# Reshaping an antibody interface with a DUF433 protein

The target was a bacterial DUF433 domain-containing protein: MKNRIVIDPKIHPGKPIIKGTRIPITRIIGGLAGGMTVEELCTEYEISTEDVLACLSYATSLIEEQEFYPLQLRG

The starting antibody Fv, numbered sequentially along each chain, was: VH: QVQLVQSGAEVKKPGASVKVSCKASGYTSTNPNSNWVRQAPGQGLEWIGVILGDLELTWLDQKFKDRVTITVDKSTSTAYMELSSLRSEDTAVYYCARNGYGHEYFEYWGQGTLVTVSS VL: EIVLTQSPATLSLSPGERATLSCRASESIDDDDGSYLNWFQQKPGQPPKLLIHATSNLASGVPSRFSGSGSGTDFTLTISSLEPEDFAVYFCQQYFLFISTFGGGTKVEIK

Predicted complex (target, then binder):
């Protein structure tokens, strides 16, 4: 789960993505928020369960650091 | 048709706890996330927290972190919000709300549960 | 934490008039995938009803007299010509990364 989320300057500069893809984590988190299951996300984006959980872990860390409102996602 | 039905009104004394239920019906077999929102009389809406149904992960507004527990019973499609150490300022209508499938907004709302805290 | 400040608190108008409701965020809430700002209408004794999502998209069944706009920190709900059923309370909401915050509301009432 560590190292599955990267910021690649050549892909959506400054935005966290799933390593080896062009998928921003916000797409995965939006799907979960909208009631999609982990399995549906894996099928939709052709990613692994570990990739989905890594997105969730990354987002959770940002939420828990909200003292820096919402600095990590403002770009 | 998606429907959220909440438990009935409650009258409580300060220091007690209340547990409000929210039963969902009409959903397909998707991940049922449940949000909780309250509204004191004549006041605005206040988000309390959310549970991700399948993962059973919760996030709570800091105001409620020490007093609220949100749970889900998947077998009955029922979410619960329990608020402890009640004070008179907790008097409010409590709503459950859920996102529409694939959307980041509250499409479905329960009818509301009035909780009155009086001495 | 994003704080949403709605103004005015109360807007007293007559049917047929234009209503302009403001929602200001304490920090910018835009990103490349769109905005996370929604608007709800609430009538007495009822739960809130979604009007607009993602700043400007009307929810299903919402009349075209409602419109939303804005970016960054400043967002606006406009009702072009008030109808009797539009006298209600309006809330803006920010929804991002599972977290939601509501503004304090603007009550639109008959003058």
């Amino acid at each position: 789960m560590k190292n599955r989320i990267v910021i690649d300057p050549k892909i959506h500069p400054g935005k966290p993505i799933i390593k080896g893809t062009r998928i921003p984590i916000t797409r995965i988190i939006g799907g979960l928020a909208g009631g999609m299951t982990v399995e549906e996300l894996c099928t939709e984006y052709e990613i692994s369960t570990e990739d989905v959980l890594a997105c969730l872990s990354y987002a959770t860390s940002l939420i828990e650091e909200q003292e820096f409102y919402p600095l990590q996602l403002r770009g | 048709q998606v429907q959220l039905v909440q438990s009935g009104a409650e009258v409580k004394k300060p220091g007690a706890s209340v547990k409000v239920s929210c039963k969902a019906s009409g959903y397909t077999s998707t991940n049922p996330n449940s949000n909780w929102v309250r509204q004191a009389p004549g006041q605005g809406l206040e988000w309390i927290g959310v549970i991700l149904g399948d993962l059973e992960l919760t996030w709570l507004d800091q105001k409620f972190k020490d007093r609220v527990t949100i749970t889900v019973d998947k077998s009955t499609s029922t979410a619960y919000m329990e608020l402890s150490s009640l004070r008179s300022e907790d008097t409010a209508v409590y709503y459950c709300a859920r996102n529409g499938y694939g959307h980041e907004y509250f499409e479905y709302w329960g009818q509301g549960t009035l909780v009155t805290v009086s001495s | 934490e994003i704080v949403l400040t709605q103004s005015p608190a109360t807007l007293s108008l007559s049917p047929g008039e234009r209503a302009t409701l403001s929602c200001r965020a304490s920090e910018s809430i835009d990103d490349d995938d769109g905005s996370y700002l929604n608007w709800f209408q609430q009538k007495p004794g009822q739960p809130p009803k979604l009007l607009i999502h993602a700043t400007s998209n009307l929810a299903s069944g919402v009349p075209s007299r409602f419109s939303g706009s804005g970016s960054g920190t400043d967002f606006t709900l406009t009702i072009s010509s008030l109808e009797p059923e539009d006298f209600a309370v309006y809330f803006c909401q920010q929804y991002f990364l599972f977290i939601s915050t509501f503004g304090g509301g603007t009550k639109v009432e008959i003058k």

All structures and binding outcomes described here were computed, and none was measured in an experiment.

## The VH loops and the target's glycine-rich stretch

Scoring VH G100A suggested better binding to the target. In CDR-H3, the alanine only grazed target G34, as the glycine had. The pose shifted, and VH W59 stopped packing on target L56, as did VH Y101 on target E40. These contacts did not explain the gain, though alanine may have stiffened the loop. This variant became the running best.

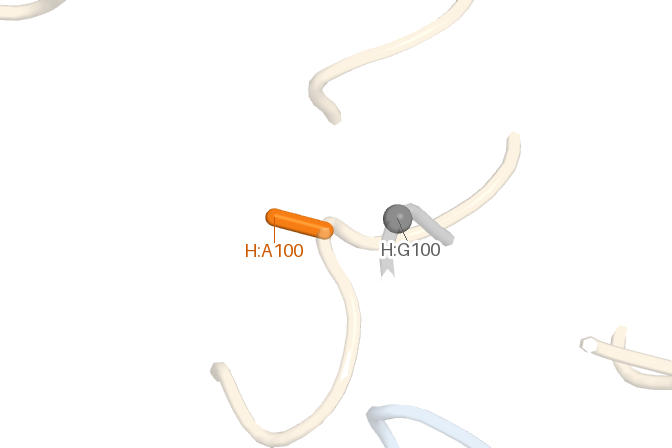
VH G100A, with the old residue in gray and the new in orange; target residues, blue in close-ups, were too distant to draw. These views use one predicted model apiece and draw its polar contacts as dashes; the text follows the consensus of the predictions, so the two can differ.

The sequence containing VH H103D was predicted to bind far more loosely than the running best. The CDR-H3 histidine had brushed target G30, A33 and G34, whereas the variant could not be placed reliably. Aspartate may have been costly beside this uncharged stretch, which offered no opposite charge to compensate for lost water.

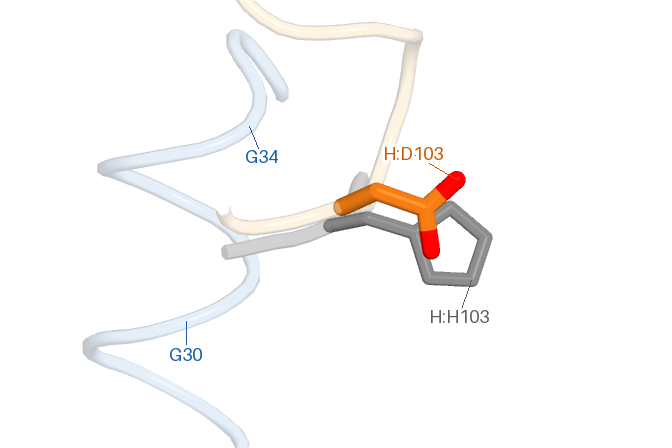
VH H103D beside target G30 and G34.

For VH N33S + VH Y101D, the computed consequence was much worse binding. VH N33, in CDR-H1, had hydrogen-bonded to the backbone of target L32 and A33. VH Y101, in CDR-H3, had rested on target G35 and M36 and hydrogen-bonded to target E40. No dependable pose remained. Serine may have been too short, or aspartate repelled by the glutamate, but this step could not separate the two.

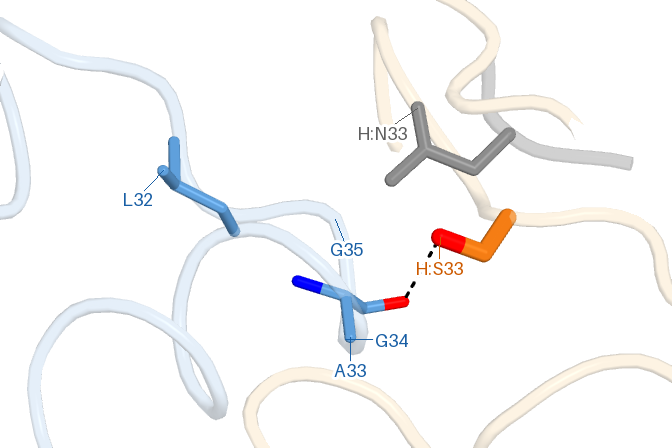
VH N33S with target L32, A33, G34 and G35.

With VH L55M + VH L57F, the binder's modelled hold on the target loosened sharply. In CDR-H2, VH L55 had lightly touched target L32 and L56, and VH L57 had packed against target L56. Both replacements were hydrophobic, yet the pose became uncertain, suggesting that shape mattered too.

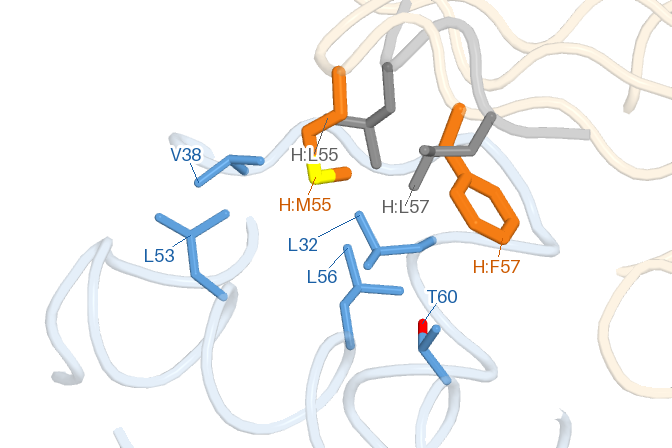
VH L55M + VH L57F among target L32, V38, L53, L56 and T60.

Once VH P32A + VH L57D was introduced, the Fv became a far weaker predicted binder, with no trustworthy pose. The CDR-H1 proline had only skimmed target G35, but its ring may have held the loop in shape. The aspartate put a charge where leucine had met the nonpolar target L56. Either could have caused the loss.

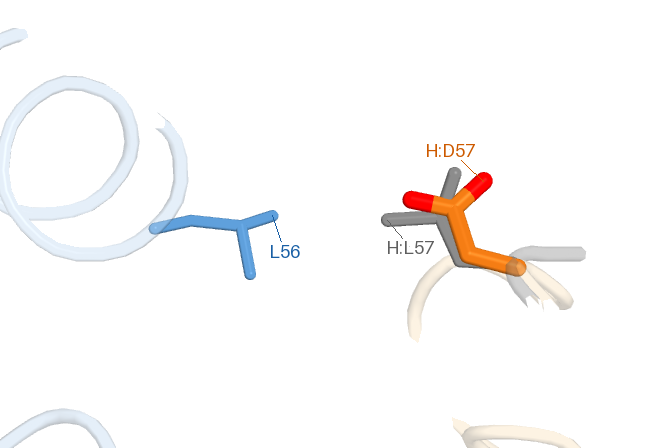
VH L57D near target L56, laid onto the earlier design's pose.

Scoring VH Y101F pointed to poorer binding. Phenylalanine kept the packing on target G35 and M36 but lacked the hydroxyl that had bonded to target E40. A new contact between VL E1 and target Y69 did not compensate. Since only the hydroxyl was removed, this step suggested that its hydrogen bond was worth keeping.

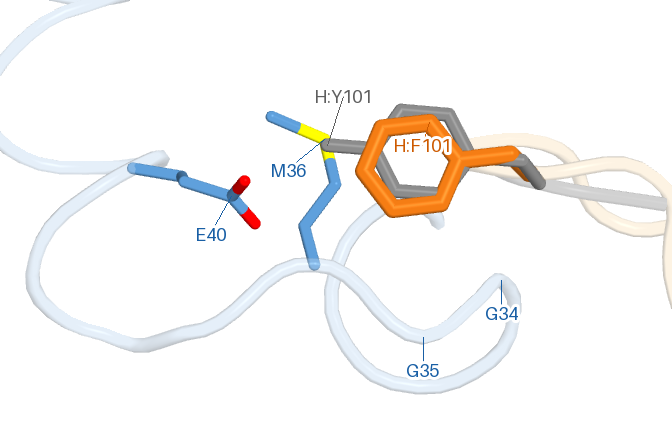
VH Y101F with target G34, G35, M36 and E40.

The sequence containing VH N31G + VH L57Y was expected to bind more loosely. In CDR-H1, asparagine had bonded to the backbone of target G34 and packed on target G35, while glycine merely grazed target G35 and T37. The tyrosine kept the contact with target L56 and added a hydrogen bond to target T60. As the pose shifted, VH D54 engaged target T37 and the V38 backbone, and VH L55 met target V38. New contacts were thus no guarantee of a better design.

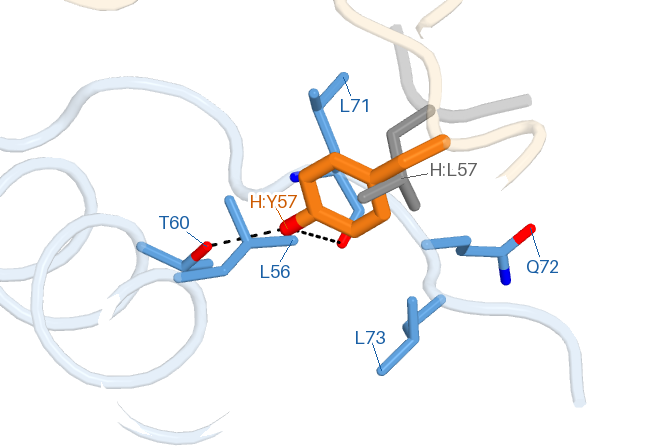
VH L57Y with target L56, T60, L71, Q72 and L73.

## Around target A33, where VH met CDR-L3

The predicted effect of VH E104D + VL F98M was that binding worsened. Glutamate in CDR-H3 had packed on target G30, which the shorter aspartate scarcely reached. The CDR-L3 phenylalanine had covered target I29, L32, A33 and L56, of which methionine retained I29 and A33. VL L97 gained target A59, but VL D32 lost its salt bridge to target K15. Thinner packing and the missing charge pair may both have contributed.

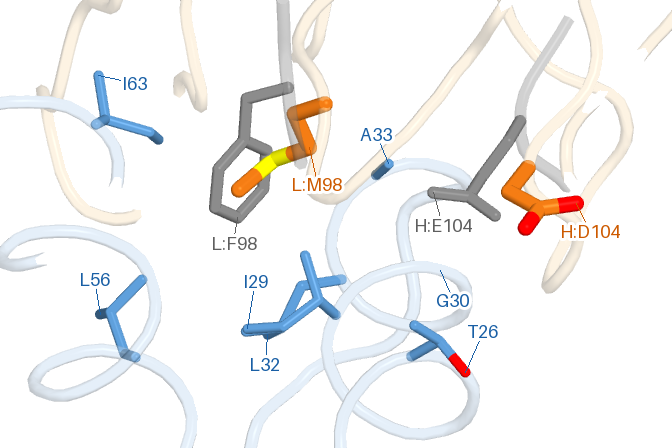
VH E104D + VL F98M near target I29, G30, L32, A33 and L56.

With VH N99L + VH Y101V, the computed hold became much looser, and no reliable pose emerged. VH N99, in CDR-H3, had bonded to the backbone of target A33 and packed on target A33 and G34. Leucine's side chain could not supply that bond, and valine lacked the tyrosine's reach and its hydroxyl for target E40. Losing these polar groups together was a plausible cause.

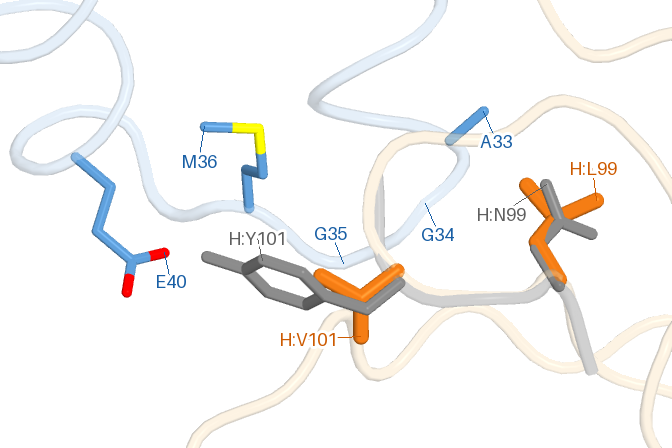
VH N99L + VH Y101V on the earlier design's pose, with target A33, G34, G35, M36 and E40.

Once VH W59M + VH N99V was in place, the Fv was modelled as a much weaker binder and could not be positioned with confidence. The CDR-H2 tryptophan had lain against target T60 and I63. Methionine offered no broad ring, and valine no side-chain hydrogen bond to target A33. Both replacements tried at VH N99 came with another change, so its own importance remained an inference.

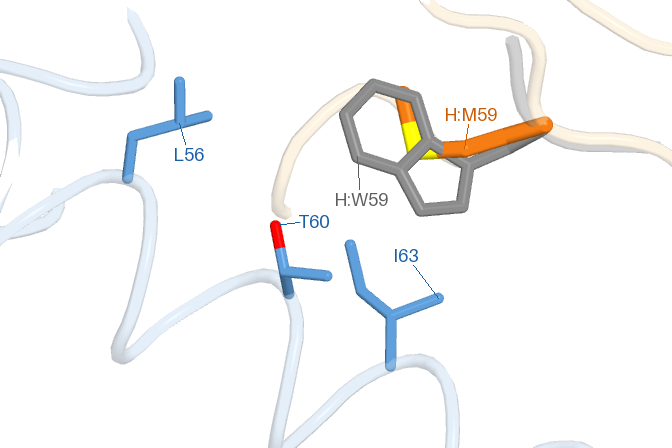
VH W59M on the earlier design's pose, with target L56, T60 and I63.

Scoring VH H103N indicated poorer binding. Asparagine brushed target G30, A33 and G34 just as histidine had, although the pose shifted, so the contacts left the loss unexplained. Because a neutral replacement also fell short, charge was probably only part of aspartate's problem here. The histidine ring may have supported the loop.

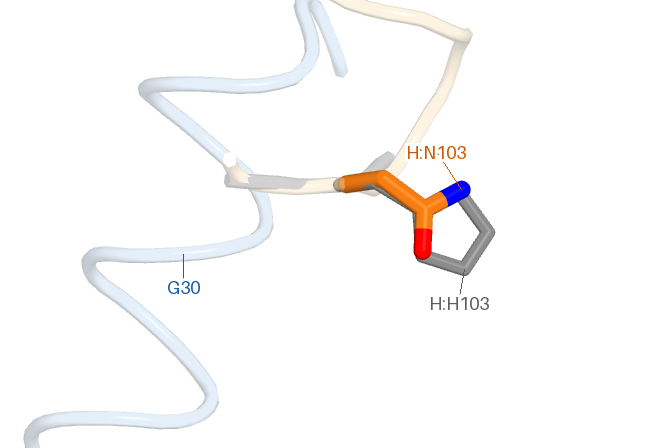
VH H103N beside target G30.

The sequence containing VH N33M + VL F96T was predicted to bind far more loosely, without a credible pose. Methionine could not reproduce the asparagine's bonds to the backbone of target L32 and A33, while the CDR-L3 phenylalanine had only grazed target T26. The lost bonds were a likely cause, though removing the ring could also have disturbed its loop. The running best still carried VH G100A alone.

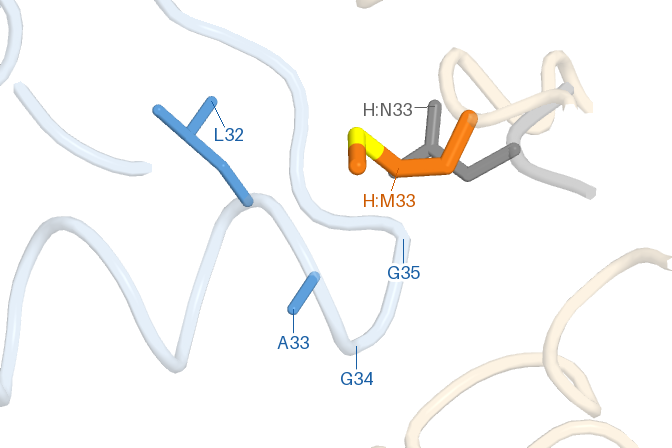
VH N33M with target L32, A33, G34 and G35.

## The VL loops, the VH loops and the target's C-terminal segment

For VL D33L + VL I99L, the computed result was improved binding. In CDR-L1, aspartate had made no steady contact, whereas leucine lightly touched target G14, P16 and T26. In CDR-L3, VL L99 kept isoleucine's packing on target I63 and also reached target Y69.

The pose shifted, bringing framework residue VH W47 onto target Y69 and VH D54 onto target T37, while the backbones of VH T58 and target Q72 formed a hydrogen bond. Wider engagement of the target's C-terminal segment may have explained the gain, though neither replacement could be credited alone. Both joined VH G100A in the running best.

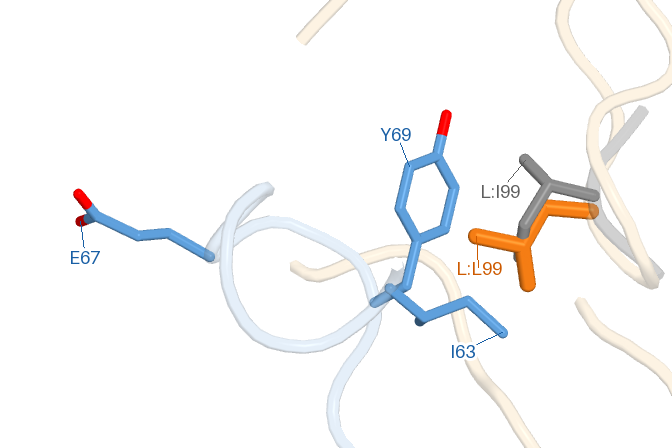
VL I99L with target I63, E67 and Y69.

With VH H103D, now tried on this new background, the predicted hold again loosened greatly. Histidine's light contacts with target G30, A33 and G34 gave way to an unresolved pose. The repeat showed that a residue could be hard to replace despite making little contact.

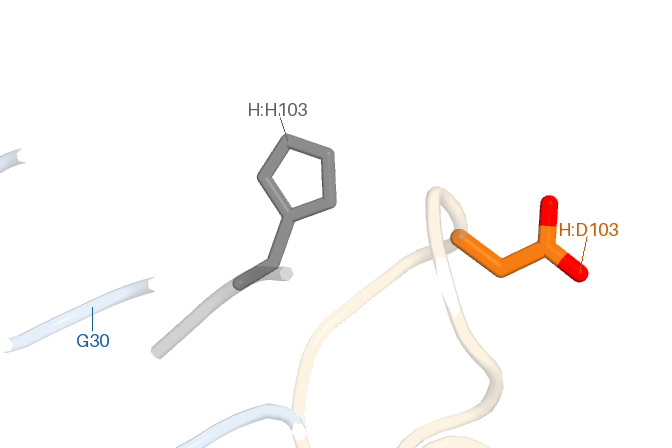
VH H103D near target G30, laid onto the earlier design's pose.

Once VH N31G + VL D31Y was introduced, the Fv became a weaker predicted binder. The asparagine had by now only brushed target G35, and glycine grazed target G35 and T37. In CDR-L1, tyrosine lost aspartate's faint contact with target T26. The pose shifted, taking VH W47 and VH W59 off target Y69 and breaking the bond between VH T58 and target Q72. These distant losses may have mattered more than the local changes.

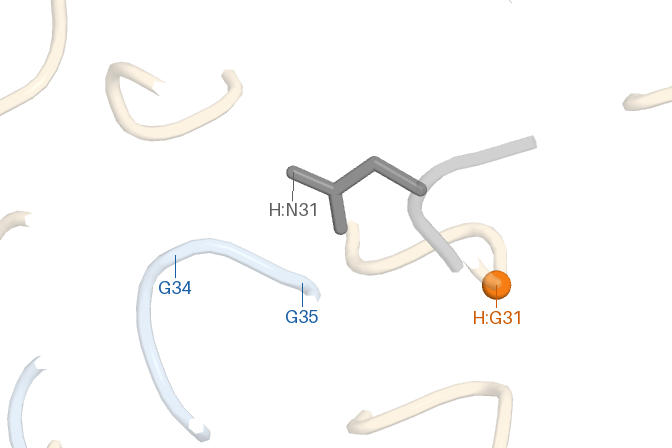
VH N31G beside target G34 and G35.

Scoring VH L57T suggested far poorer binding. Leucine had been nestled against target L56, L71 and L73, but the threonine variant had no dependable placement. A shorter, more polar side chain probably could not fill this hydrophobic patch. Unlike the earlier steps at this position, this one isolated the replacement.

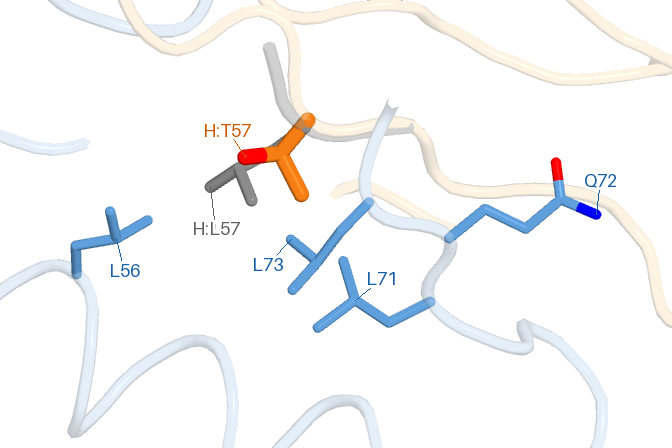
VH L57T on the earlier design's pose, with target L56, L71, Q72 and L73.

The sequence containing VH E56G + VL D31E was predicted to bind more tightly. In CDR-H2, glutamate had packed against target R74, whereas glycine formed a backbone-to-backbone hydrogen bond with it. VL E31 grazed target T26 as aspartate had, and VH D54 left target T37. Glycine's flexibility may have let the loop align with the target strand, although its contribution was not tested separately. Both replacements were kept.

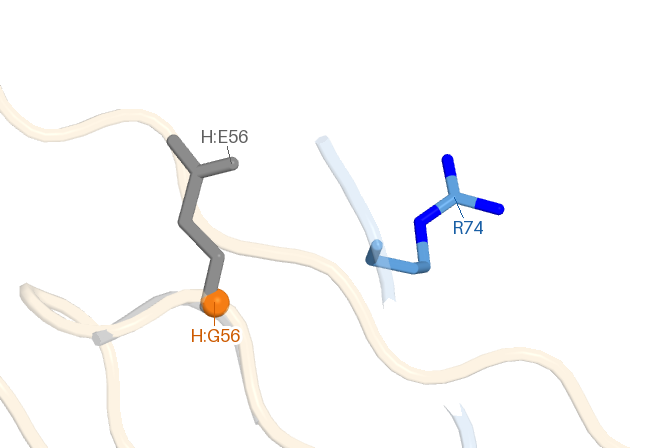
VH E56G beside target R74.

## The interface as a whole

The overall best design carried VH E56G + VH G100A + VL D31E + VL D33L + VL I99L: VH: QVQLVQSGAEVKKPGASVKVSCKASGYTSTNPNSNWVRQAPGQGLEWIGVILGDLGLTWLDQKFKDRVTITVDKSTSTAYMELSSLRSEDTAVYYCARNAYGHEYFEYWGQGTLVTVSS VL: EIVLTQSPATLSLSPGERATLSCRASESIDEDLGSYLNWFQQKPGQPPKLLIHATSNLASGVPSRFSGSGSGTDFTLTISSLEPEDFAVYFCQQYFLFLSTFGGGTKVEIK

Its predicted binding was far better than that of the starting Fv, and its interface was modelled with moderate confidence.

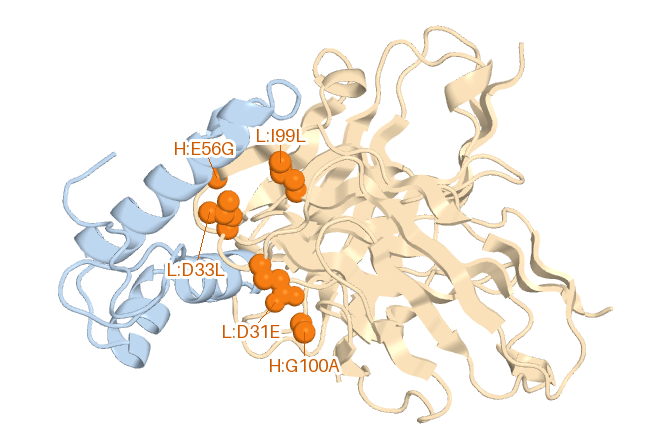
The final complex, with the target in pale blue, the binder in pale orange and the side chains that differed from the start as orange spheres.

Along target L32 to G35, the predictions favored partners for exposed backbone. Asparagines at VH 33 and VH 99 supplied side-chain hydrogen bonds, and VH G102 bonded through its own backbone. Nearby, tyrosine was preferred at VH 101, apparently for pairing its hydroxyl with target E40. Alanine at VH 100 and histidine at VH 103 were favored despite their slight contact.

On the target's helices, the favored design used hydrophobic side chains: VL L97 and VL F98 around target I29, VH L57 against target L56, and VH W59 and VL L99 linking target I63 to Y69 in the following loop. It also paired the backbones of VH G56 and VH T58 with target R74 and Q72, and kept acidic VL D32 opposite target K15.

The predictions argued most directly against aspartate or asparagine at VH 103, threonine at VH 57 and removal of the VH Y101 hydroxyl. Less certainly, because the changes came in pairs, they disfavored replacing VH N31, N33 or N99, putting an aromatic or acidic residue at VH 57, and trading the rings of VH W59 or VL F98 for methionine.